# Nanobody substitutions against a DUF4145 domain-containing protein

The target is a bacterial DUF4145 domain-containing protein.

Target sequence: MNNFERTYFGDSIFSSIGRALTISTRFENGCKMLAVILGLKERPLFENEKKFNGFIKELYRKQLVKDIEKILNSKNDDGHFLHIARQSRNEIVHEFTRGLDAPIDLLPKDEIKNLDSRLIELVENISLGDLFISLILSRLTKEAIPNSQFINNYRNRILEWVMDRTE

Starting nanobody (numbered sequentially, not by an antibody scheme): QVQLVESGGGLVQAGGSLRLSCVVSGSSLSINDFGWYRQAPGKQRELVAAIDRFGDTNYVDSVKGRFTISKDNAKKTVYLQMNSLKPEDTADYFCNLRRKGSFDIDVWGQGTQVTVSS

Backbone model:
């Protein structure tokens, strides 16, 4: 009977989930952009604008798994870190919040700790994929490549941004 | 860059009390686990007390009931309250920050000396 009731603790968790969703969307969009760039490099010569636009629409229509397959030039490999990032994004988007319309405070303490630890793990997985894709996109768009200290701290910065609950 | 700065050590008579402080910069207390460790001369470093990111605590048997670990998220400070001190508590005390995940993060402070005279 407590569904749709807000608590301070629950709000802090939802804030982290929202930021985790944001990083998930960033990873998905990065994969799409890279896959489209690669598809454009392979494009045939087109007779007219209509055929070119159709080709572009098809590139954008692909699912995330297909974008990653194109980036890797290989079929799905569940053990590859980009596919682990995809699976982690899918969990955040489709599964992670199941049942959280009830107050999180009412869950057993161990279940709350497991939820929080799982979110950290999902964000860590996505952040590795995001780093890889972001570096490739920076190279292809002729942006400056970050120094090694920035790269080495990148995933921790994401985790801090997602999980930091100031109060 | 995460840094830990300990303070509060010193010389105290047996039966006395001290409170150690560990000020954390570069990270929040809410995503990290913390511990106080100690190392007496000629001995290995040992865990004294731990507090996880949820506030749950754990203590080595030799300090249970005498030492209390706590934290203040707003001040980014972890404390060790040491009561009923014994000469065998004499050691360098170190604050430690850890975060479990796909890769370990493990940061140590410089330490603060506690000397308990009989």
């Amino acid at each position: 009977m407590n569904n749709f009731e807000r608590t301070y603790f629950g709000d802090s968790i939802f804030s982290s989930i929202g930021r985790a969703l944001t990083i998930s969307t960033r990873f998905e969009n990065g994969c799409k952009m890279l896959a489209v760039i690669l598809g454009l490099k392979e494009r045939p010569l087109f007779e007219n604008e209509k055929k070119f636009n159709g080709f572009i629409k098809e590139l954008y229509r692909k699912q995330l798994v297909k974008d990653i397959e194109k980036i890797l030039n290989s079929k799905n490999d569940d053990g590859h870190f980009l596919h682990i990032a995809r699976q982690s994004r899918n969990e955040i988007v489709h599964e992670f919040t199941r049942g959280l319309d009830a107050p999180i405070d009412l869950l057993p303490k161990d279940e709350i700790k497991n939820l929080d630890s799982r979110l950290i793990e999902l964000v860590e997985n996505i952040s590795l994929g995001d780093l890889f894709i972001s570096l490739i996109l920076s190279r292809l768009t002729k942006e400056a490549i970050p120094n090694s200290q920035f790269i080495n701290n990148y995933r921790n910065r994401i985790l801090e941004w997602v999980m930091d609950r100031t109060e | 860059q995460v840094q830990l700065v300990e303070s509060g050590g010193g010389l105290v008579q047996a039966g006395g009390s001290l409170r150690l402080s560990c000020v954390v910069s570069g990270s929040s207390l809410s995503i990290n686990d913390f511990g106080w460790y100690r190392q007496a001369p000629g001995k290995q470093r040992e865990l004294v007390a731990a507090i996880d990111r949820f506030g749950d605590t754990n203590y080595v048997d030799s300090v249970k009931g005498r030492f209390t670990i706590s934290k203040d998220n707003a001040k980014k400070t972890v404390y060790l309250q040491m009561n009923s001190l014994k000469p065998e508590d004499t050691a360098d005390y170190f604050c430690n920050l850890r975060r479990k995940g796909s890769f370990d993060i493990d940061v140590w402070g410089q330490g603060t000396q506690v000397t308990v005279s009989s």

Everything said here about structures and binding comes from computed predictions, not from measurements.

## F54L

With F54L in CDR2, the modelled interaction is essentially unchanged. Phe54 lies against the target's Lys113 and Asp116, while leucine contacts Lys113 and Ile112. Binder Arg53 picks up packing on Asp116, but binder Asp56 loses its salt bridge to Lys113. These changes may cancel, and an aromatic ring seems optional here. The starting design remains the incumbent.

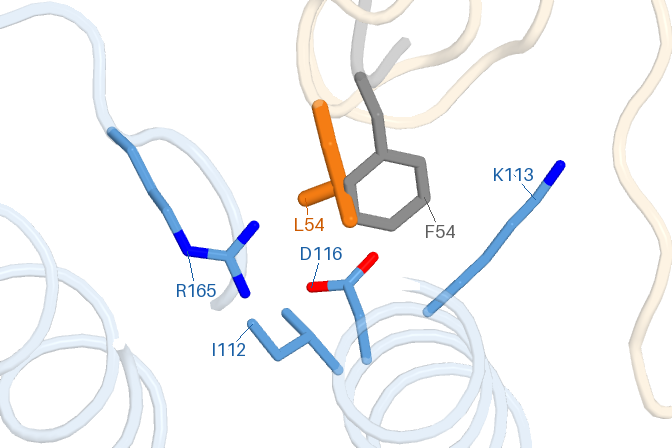
F54L beside target Ile112, Lys113 and Asp116, with the old side chain gray, the new one orange and target residues blue. The close-ups each come from a single predicted structure, whose polar contacts are dashed; only those that persist from model to model count as bonds in the text.

## S27Y

S27Y in CDR1 makes the modelled interaction stronger. Ser27 hydrogen-bonds to target Glu160. Tyrosine gives that up to rest against target Asn156, and neighboring binder Ser28 now packs on Glu160. Covering more of this helix appears to be worth more than the small polar contact. This variant becomes the incumbent.

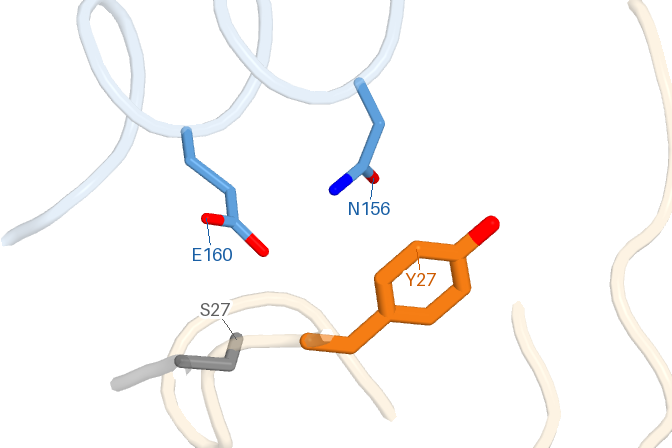
S27Y with target Asn156 and Glu160.

## Y27N/D56Q/S102Y

The modelled interaction is far weaker with Y27N/D56Q/S102Y, and no reliable binding pose emerges. In the incumbent, Tyr27 covers target Asn156, Asp56 in CDR2 pairs with Lys109 and Lys113, and Ser102 in CDR3 hydrogen-bonds to Glu121, Glu124 and Asn125. Losing a ring, neutralizing a charge and enlarging a small polar residue could each hurt, but their effects cannot be separated. The variant is dropped.

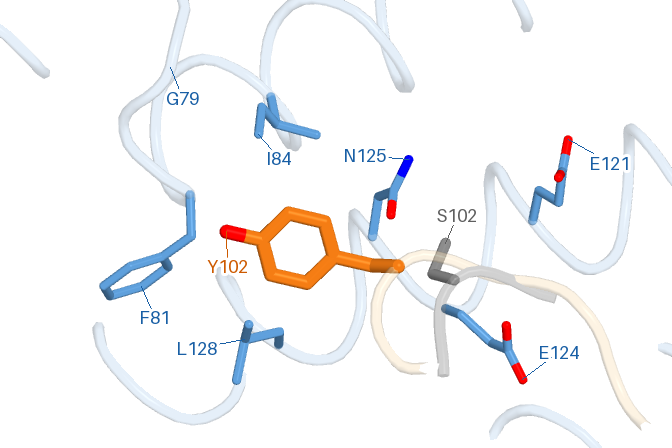
S102Y among target residues including Glu121, Glu124 and Asn125.

## Y27R/S30E/D56L

Y27R/S30E/D56L weakens the modelled interaction sharply and leaves the nanobody's placement uncertain. It removes the Tyr27 ring and the Asp56 salt bridges, and it puts an acid where binder Ser30 hydrogen-bonds to target Asp164. Repulsion there is plausible, though unproven with the other substitutions present. The incumbent stays.

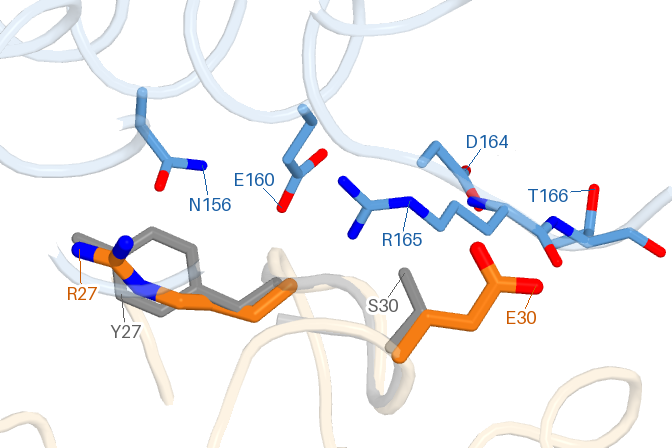
Y27R and S30E laid onto the earlier design's pose, near target Asn156, Glu160 and Asp164.

## F54Y

F54Y gives a weaker modelled interaction. Tyrosine keeps phenylalanine's packing on target Lys113 and Asp116 and adds hydrogen bonds to Ser117 and the Lys113 backbone. However, binder Arg53 loses its own bond to Ser117 and its contact with Ile120. In this pose the hydroxyl may be competing with its neighbor, so Phe54 is retained.

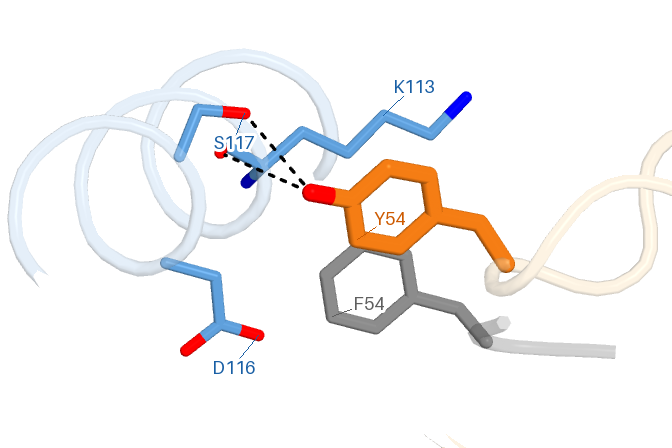
F54Y with target Lys113, Asp116 and Ser117.

## I31V

Trimming CDR1 with I31V weakens the modelled interaction. Ile31 sits against target Leu159, Glu160 and Met163, a largely hydrophobic patch on a helix. Valine, one carbon smaller, still reaches Leu159 and Met163 but not Glu160, and probably fills the site less well. Ile31 stays.

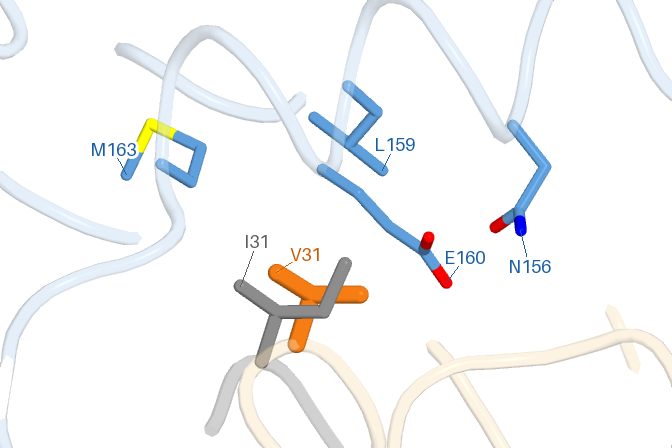
I31V against target Leu159, Glu160 and Met163.

## I31Q

With I31Q, the modelled interaction becomes much weaker, and the complex has no dependable pose. Glutamine would bring a polar amide to the surface of target Leu159 and Met163, whose side chains offer it little hydrogen bonding. Together with the valine result, this suggests the position needs both hydrophobicity and enough bulk. The incumbent is unchanged.

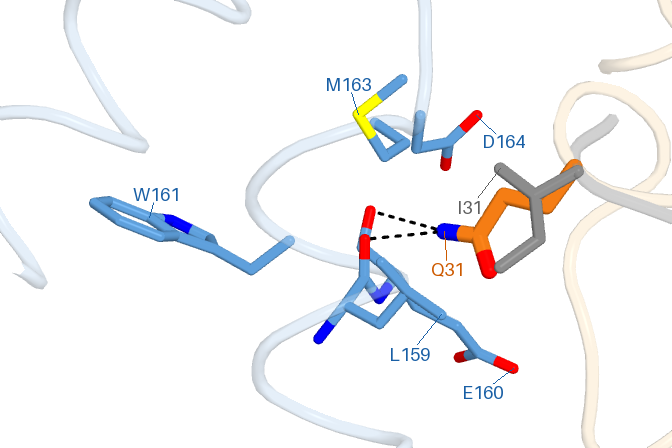
I31Q near target Leu159, Glu160 and Met163.

## N32Y

N32Y in CDR1 strengthens the modelled interaction. Asn32 has no consistent contact with the target, whereas tyrosine packs on Glu160 and hydrogen-bonds to both Asn156 and Glu160. Binder Tyr27 moves from Asn156 to Glu160, and Ser28 comes to lie against Asp164. Putting an idle position to work apparently outweighs the losses, which include the salt bridge from binder Asp52 to target Lys113. Tyr32 joins the incumbent.

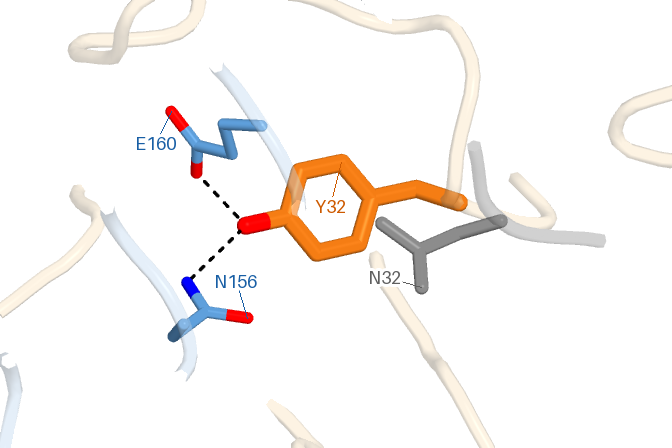
N32Y with target Asn156 and Glu160.

## G26L

The modelled interaction grows stronger with G26L. Gly26 only grazes target Glu160, while leucine supplies a side chain that packs against it. Further along CDR1, Ser28 gains hydrogen bonds to Glu160 and Asp164, and Ser30 gains one to the Arg165 backbone, although Ile105 in CDR3 loses its packing on Asn156. Replacing a flexible glycine may help seat the whole loop. Leu26 is carried forward.

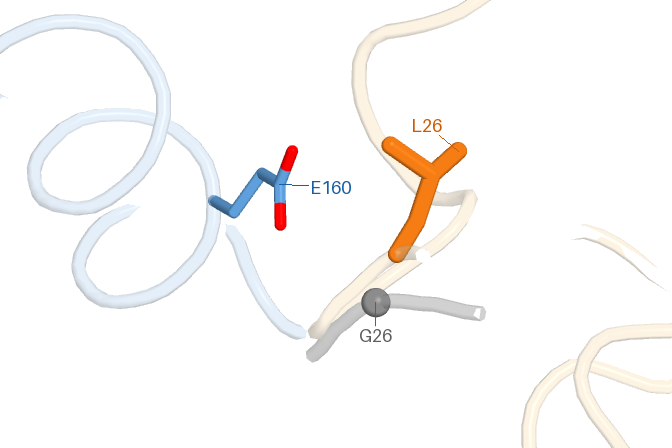
G26L next to target Glu160.

## S102T

S102T in CDR3 leaves the modelled interaction about where it was. Threonine preserves the backbone hydrogen bond to target Glu124 and trades serine's bond to Arg155 for packing on Glu124. There seems to be room for the extra methyl group but no net benefit, so the incumbent keeps Ser102.

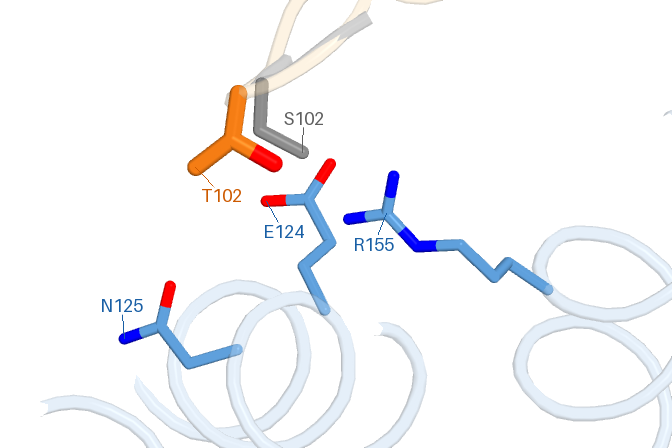
S102T with target Glu124, Asn125 and Arg155.

## R53E

Reversing a CDR2 charge with R53E makes the modelled interaction far weaker. Arg53 forms a salt bridge with target Asp116, hydrogen-bonds to Ser117 and lies along Ile120. Glutamate only brushes Ser117 and Ile120, and some CDR1 contacts with Trp161 and Asp164 disappear too. A shorter, negative side chain cannot pair with Asp116, which likely explains much of the loss. Arg53 is kept.

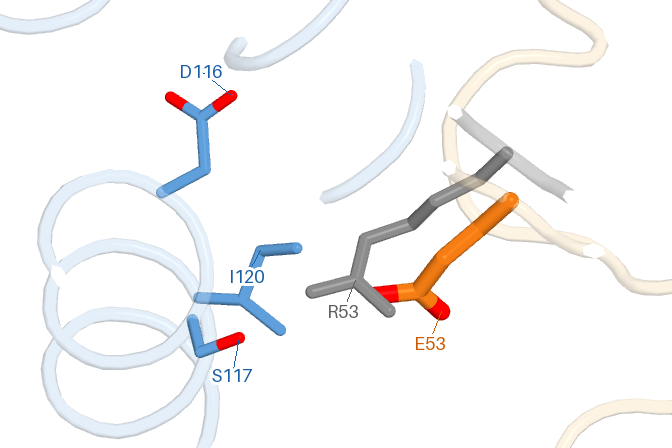
R53E facing target Asp116, Ser117 and Ile120.

## S28D

S28D causes a large weakening of the modelled interaction. Binder Ser28 nestles against target Glu160 and Asp164 and hydrogen-bonds to both. Aspartate loses those bonds and sets its negative charge close to Asp164. Repulsion probably unsettles CDR1, since Leu26, Tyr27 and Ser30 also lose contacts. The variant is discarded.

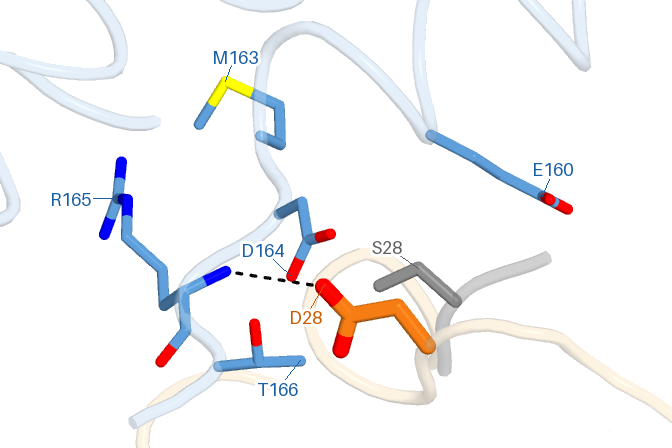
S28D near target Glu160 and Asp164.

## F54Y with Leu26 and Tyr32 present

On this incumbent, F54Y makes the modelled interaction much weaker. As before, tyrosine keeps the ring's packing and adds hydrogen bonds to target Ser117 and the Lys113 backbone. This time binder Arg53 loses its salt bridge to Asp116, and binder Asn73 loses a bond to the Arg165 backbone. Disturbing Arg53 is the common thread and a likely cost in this pose. Phe54 remains.

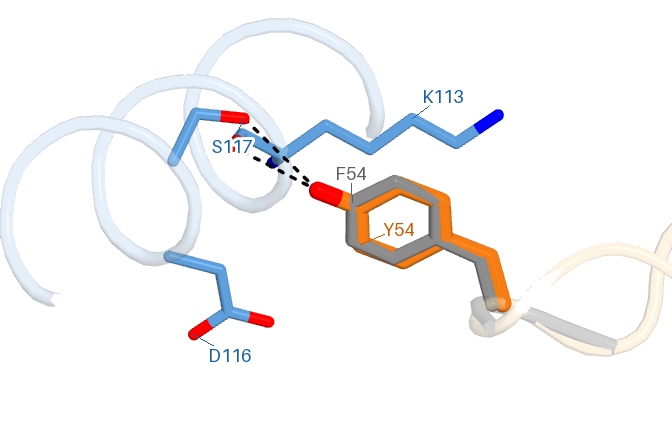
F54Y on the later incumbent, with target Lys113, Asp116 and Ser117.

## S30R/R99G/F103W

S30R/R99G/F103W greatly weakens the modelled interaction, and no trustworthy pose is found. In the incumbent, Ser30 bonds to the backbone of target Arg165, Arg99 in CDR3 pairs with Glu124 and bonds to Asn156, and Phe103 rests on Arg155 and Asn156. Glycine removes the Arg99 side chain entirely, while the other substitutions add bulk. Any of them could be responsible, and none is kept.

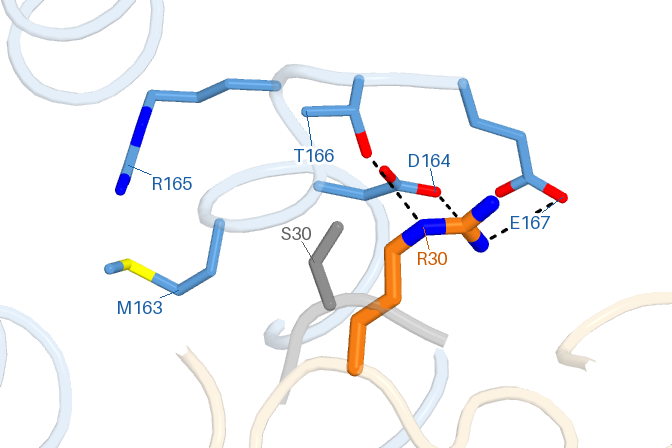
S30R beside target Asp164, Arg165 and their neighbors.

## Y27V/S30L/R53N

The modelled interaction is far weaker for Y27V/S30L/R53N, which also lacks a credible pose. Binder Tyr27 by now spreads across target Arg157, Glu160, Trp161 and Asp164, a surface valine is unlikely to cover. Leucine lacks the Ser30 hydroxyl, and asparagine cannot make the Arg53 salt bridge to Asp116. The individual costs are unknown, and the incumbent stands.

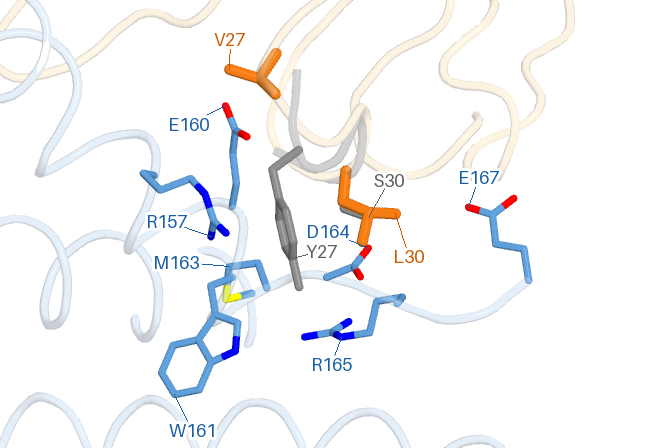
Y27V and S30L laid onto the earlier design's pose, near target Arg157, Glu160, Trp161, Asp164 and Arg165.

## S30L/R99Y/F103V

With S30L/R99Y/F103V, the modelled interaction weakens substantially. Leu30 replaces the hydrogen bond to the target's Arg165 backbone with packing on Asp164, Arg165 and Glu167. Tyr99 contacts and hydrogen-bonds to Glu124, but the salt bridge and the bond to Asn156 are gone. Val103 scarcely reaches Arg155, where phenylalanine packed, and binder Arg53 loses its pairing with Asp116. The new contacts seem a poor exchange overall, and the variant is set aside.

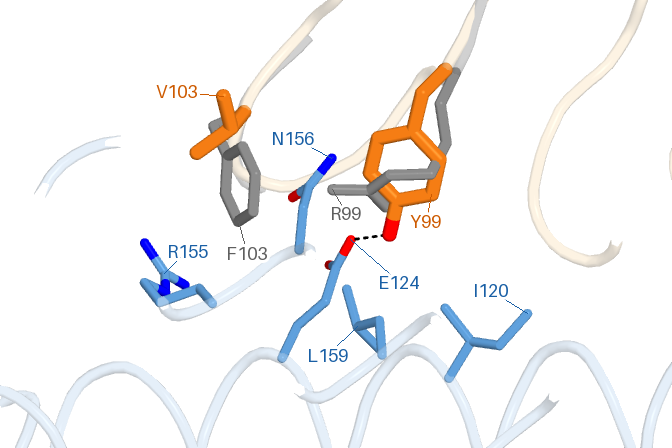
R99Y and F103V with target Glu124, Arg155 and Asn156.

## Y27L

Y27L alone makes the modelled interaction far weaker. Leucine keeps the backbone hydrogen bond and packing at target Glu160 but loses tyrosine's reach to Arg157, Trp161 and Asp164. Binder Ser28, Ser30 and Asn73 lose hydrogen bonds as well. Hydrophobicity alone appears insufficient, and the broad ring may help hold CDR1 in place. Tyr27 stays.

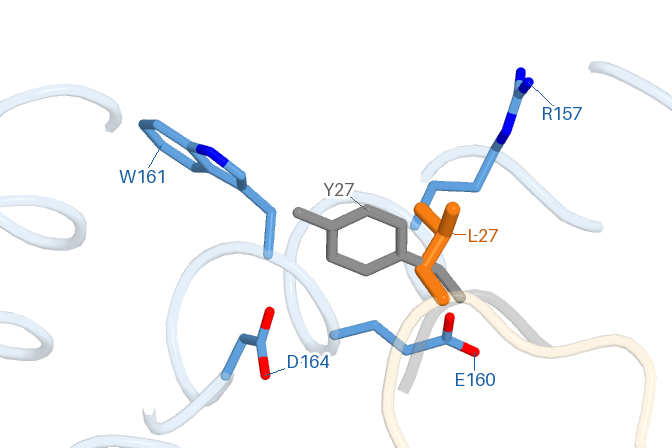
Y27L with target Arg157, Glu160, Trp161 and Asp164.

## F54Y/S102T/I105P

F54Y/S102T/I105P produces a stronger modelled interaction, and the variant becomes the incumbent. The nanobody shifts on the target. Tyr54 still packs on Lys113 but now hydrogen-bonds to Asp116. Thr102 bonds to Asn125, where serine bonded to Glu124 and Arg155. Ile105 made only marginal contact with Asn156, and Pro105 has no lasting contact. Binder Asp52 regains its salt bridge to Lys113 and Ile31 reaches Asp164, while Leu26 and Tyr27 leave Glu160.

Alone, F54Y is unfavorable and S102T is neutral. Proline might reshape CDR3 so that they fit, but I105P is never tested separately, so the gain belongs to the combination.

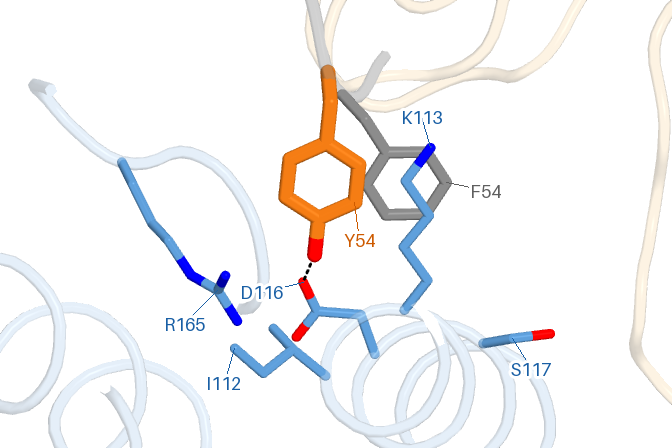
F54Y with target residues including Lys113, Asp116 and Ser117.

## The resulting design

The best design overall carries G26L/S27Y/N32Y/F54Y/S102T/I105P. Its modelled interaction is far stronger than that of the starting nanobody, and its interface is predicted with confidence.

Final sequence: QVQLVESGGGLVQAGGSLRLSCVVSLYSLSIYDFGWYRQAPGKQRELVAAIDRYGDTNYVDSVKGRFTISKDNAKKTVYLQMNSLKPEDTADYFCNLRRKGTFDPDVWGQGTQVTVSS

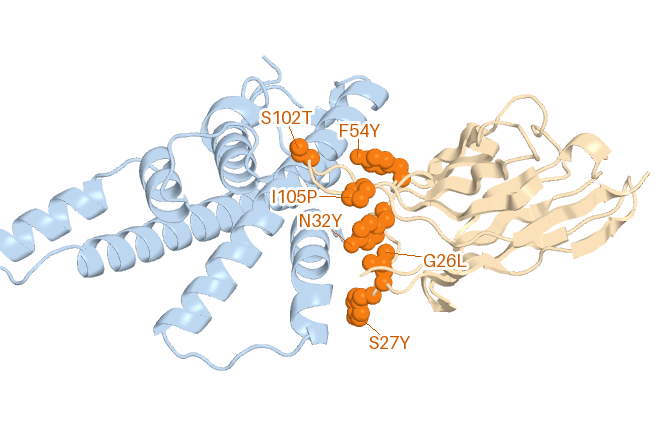
The final complex, with the target pale blue, the binder pale orange and side chains that differ from the start shown as orange spheres.

## What this target wants from a binder

In CDR1, the predictions favor a sizeable hydrophobic residue, Ile31, on target Leu159 and Met163, with Tyr32 packing and hydrogen-bonding at Glu160. Leucine is preferred to glycine at binder position 26 and ends up against Asn156. Tyrosine is the best residue tried at 27, though that evidence predates the final shift in pose.

In CDR2, they favor complementary charges: binder Arg53 opposite target Asp116, and binder Asp52 and Asp56 toward Lys113, with Asp56 also reaching Lys109. Position 54 needs to pack on Lys113. Phenylalanine and leucine both serve, while tyrosine is favored only together with Thr102 and Pro105.

In the final model's CDR3, Arg99 pairs with target Glu124, and Asp104 with Arg155, although each also lies near a like charge. Lys100 runs along Ser117, Ile120 and Glu121, the small polar Thr102 bonds to Asn125, and Phe103 covers hydrophobic Phe81, Ile84 and Leu128. These roles rest mostly on the modelled contacts and not on single substitutions.

The predictions disfavor acids at binder positions 28 and 53, which face target aspartates, a smaller or polar residue at 31, and loss of the ring at 27. They also caution against adding a hydrogen bond at the expense of a neighbor's contacts.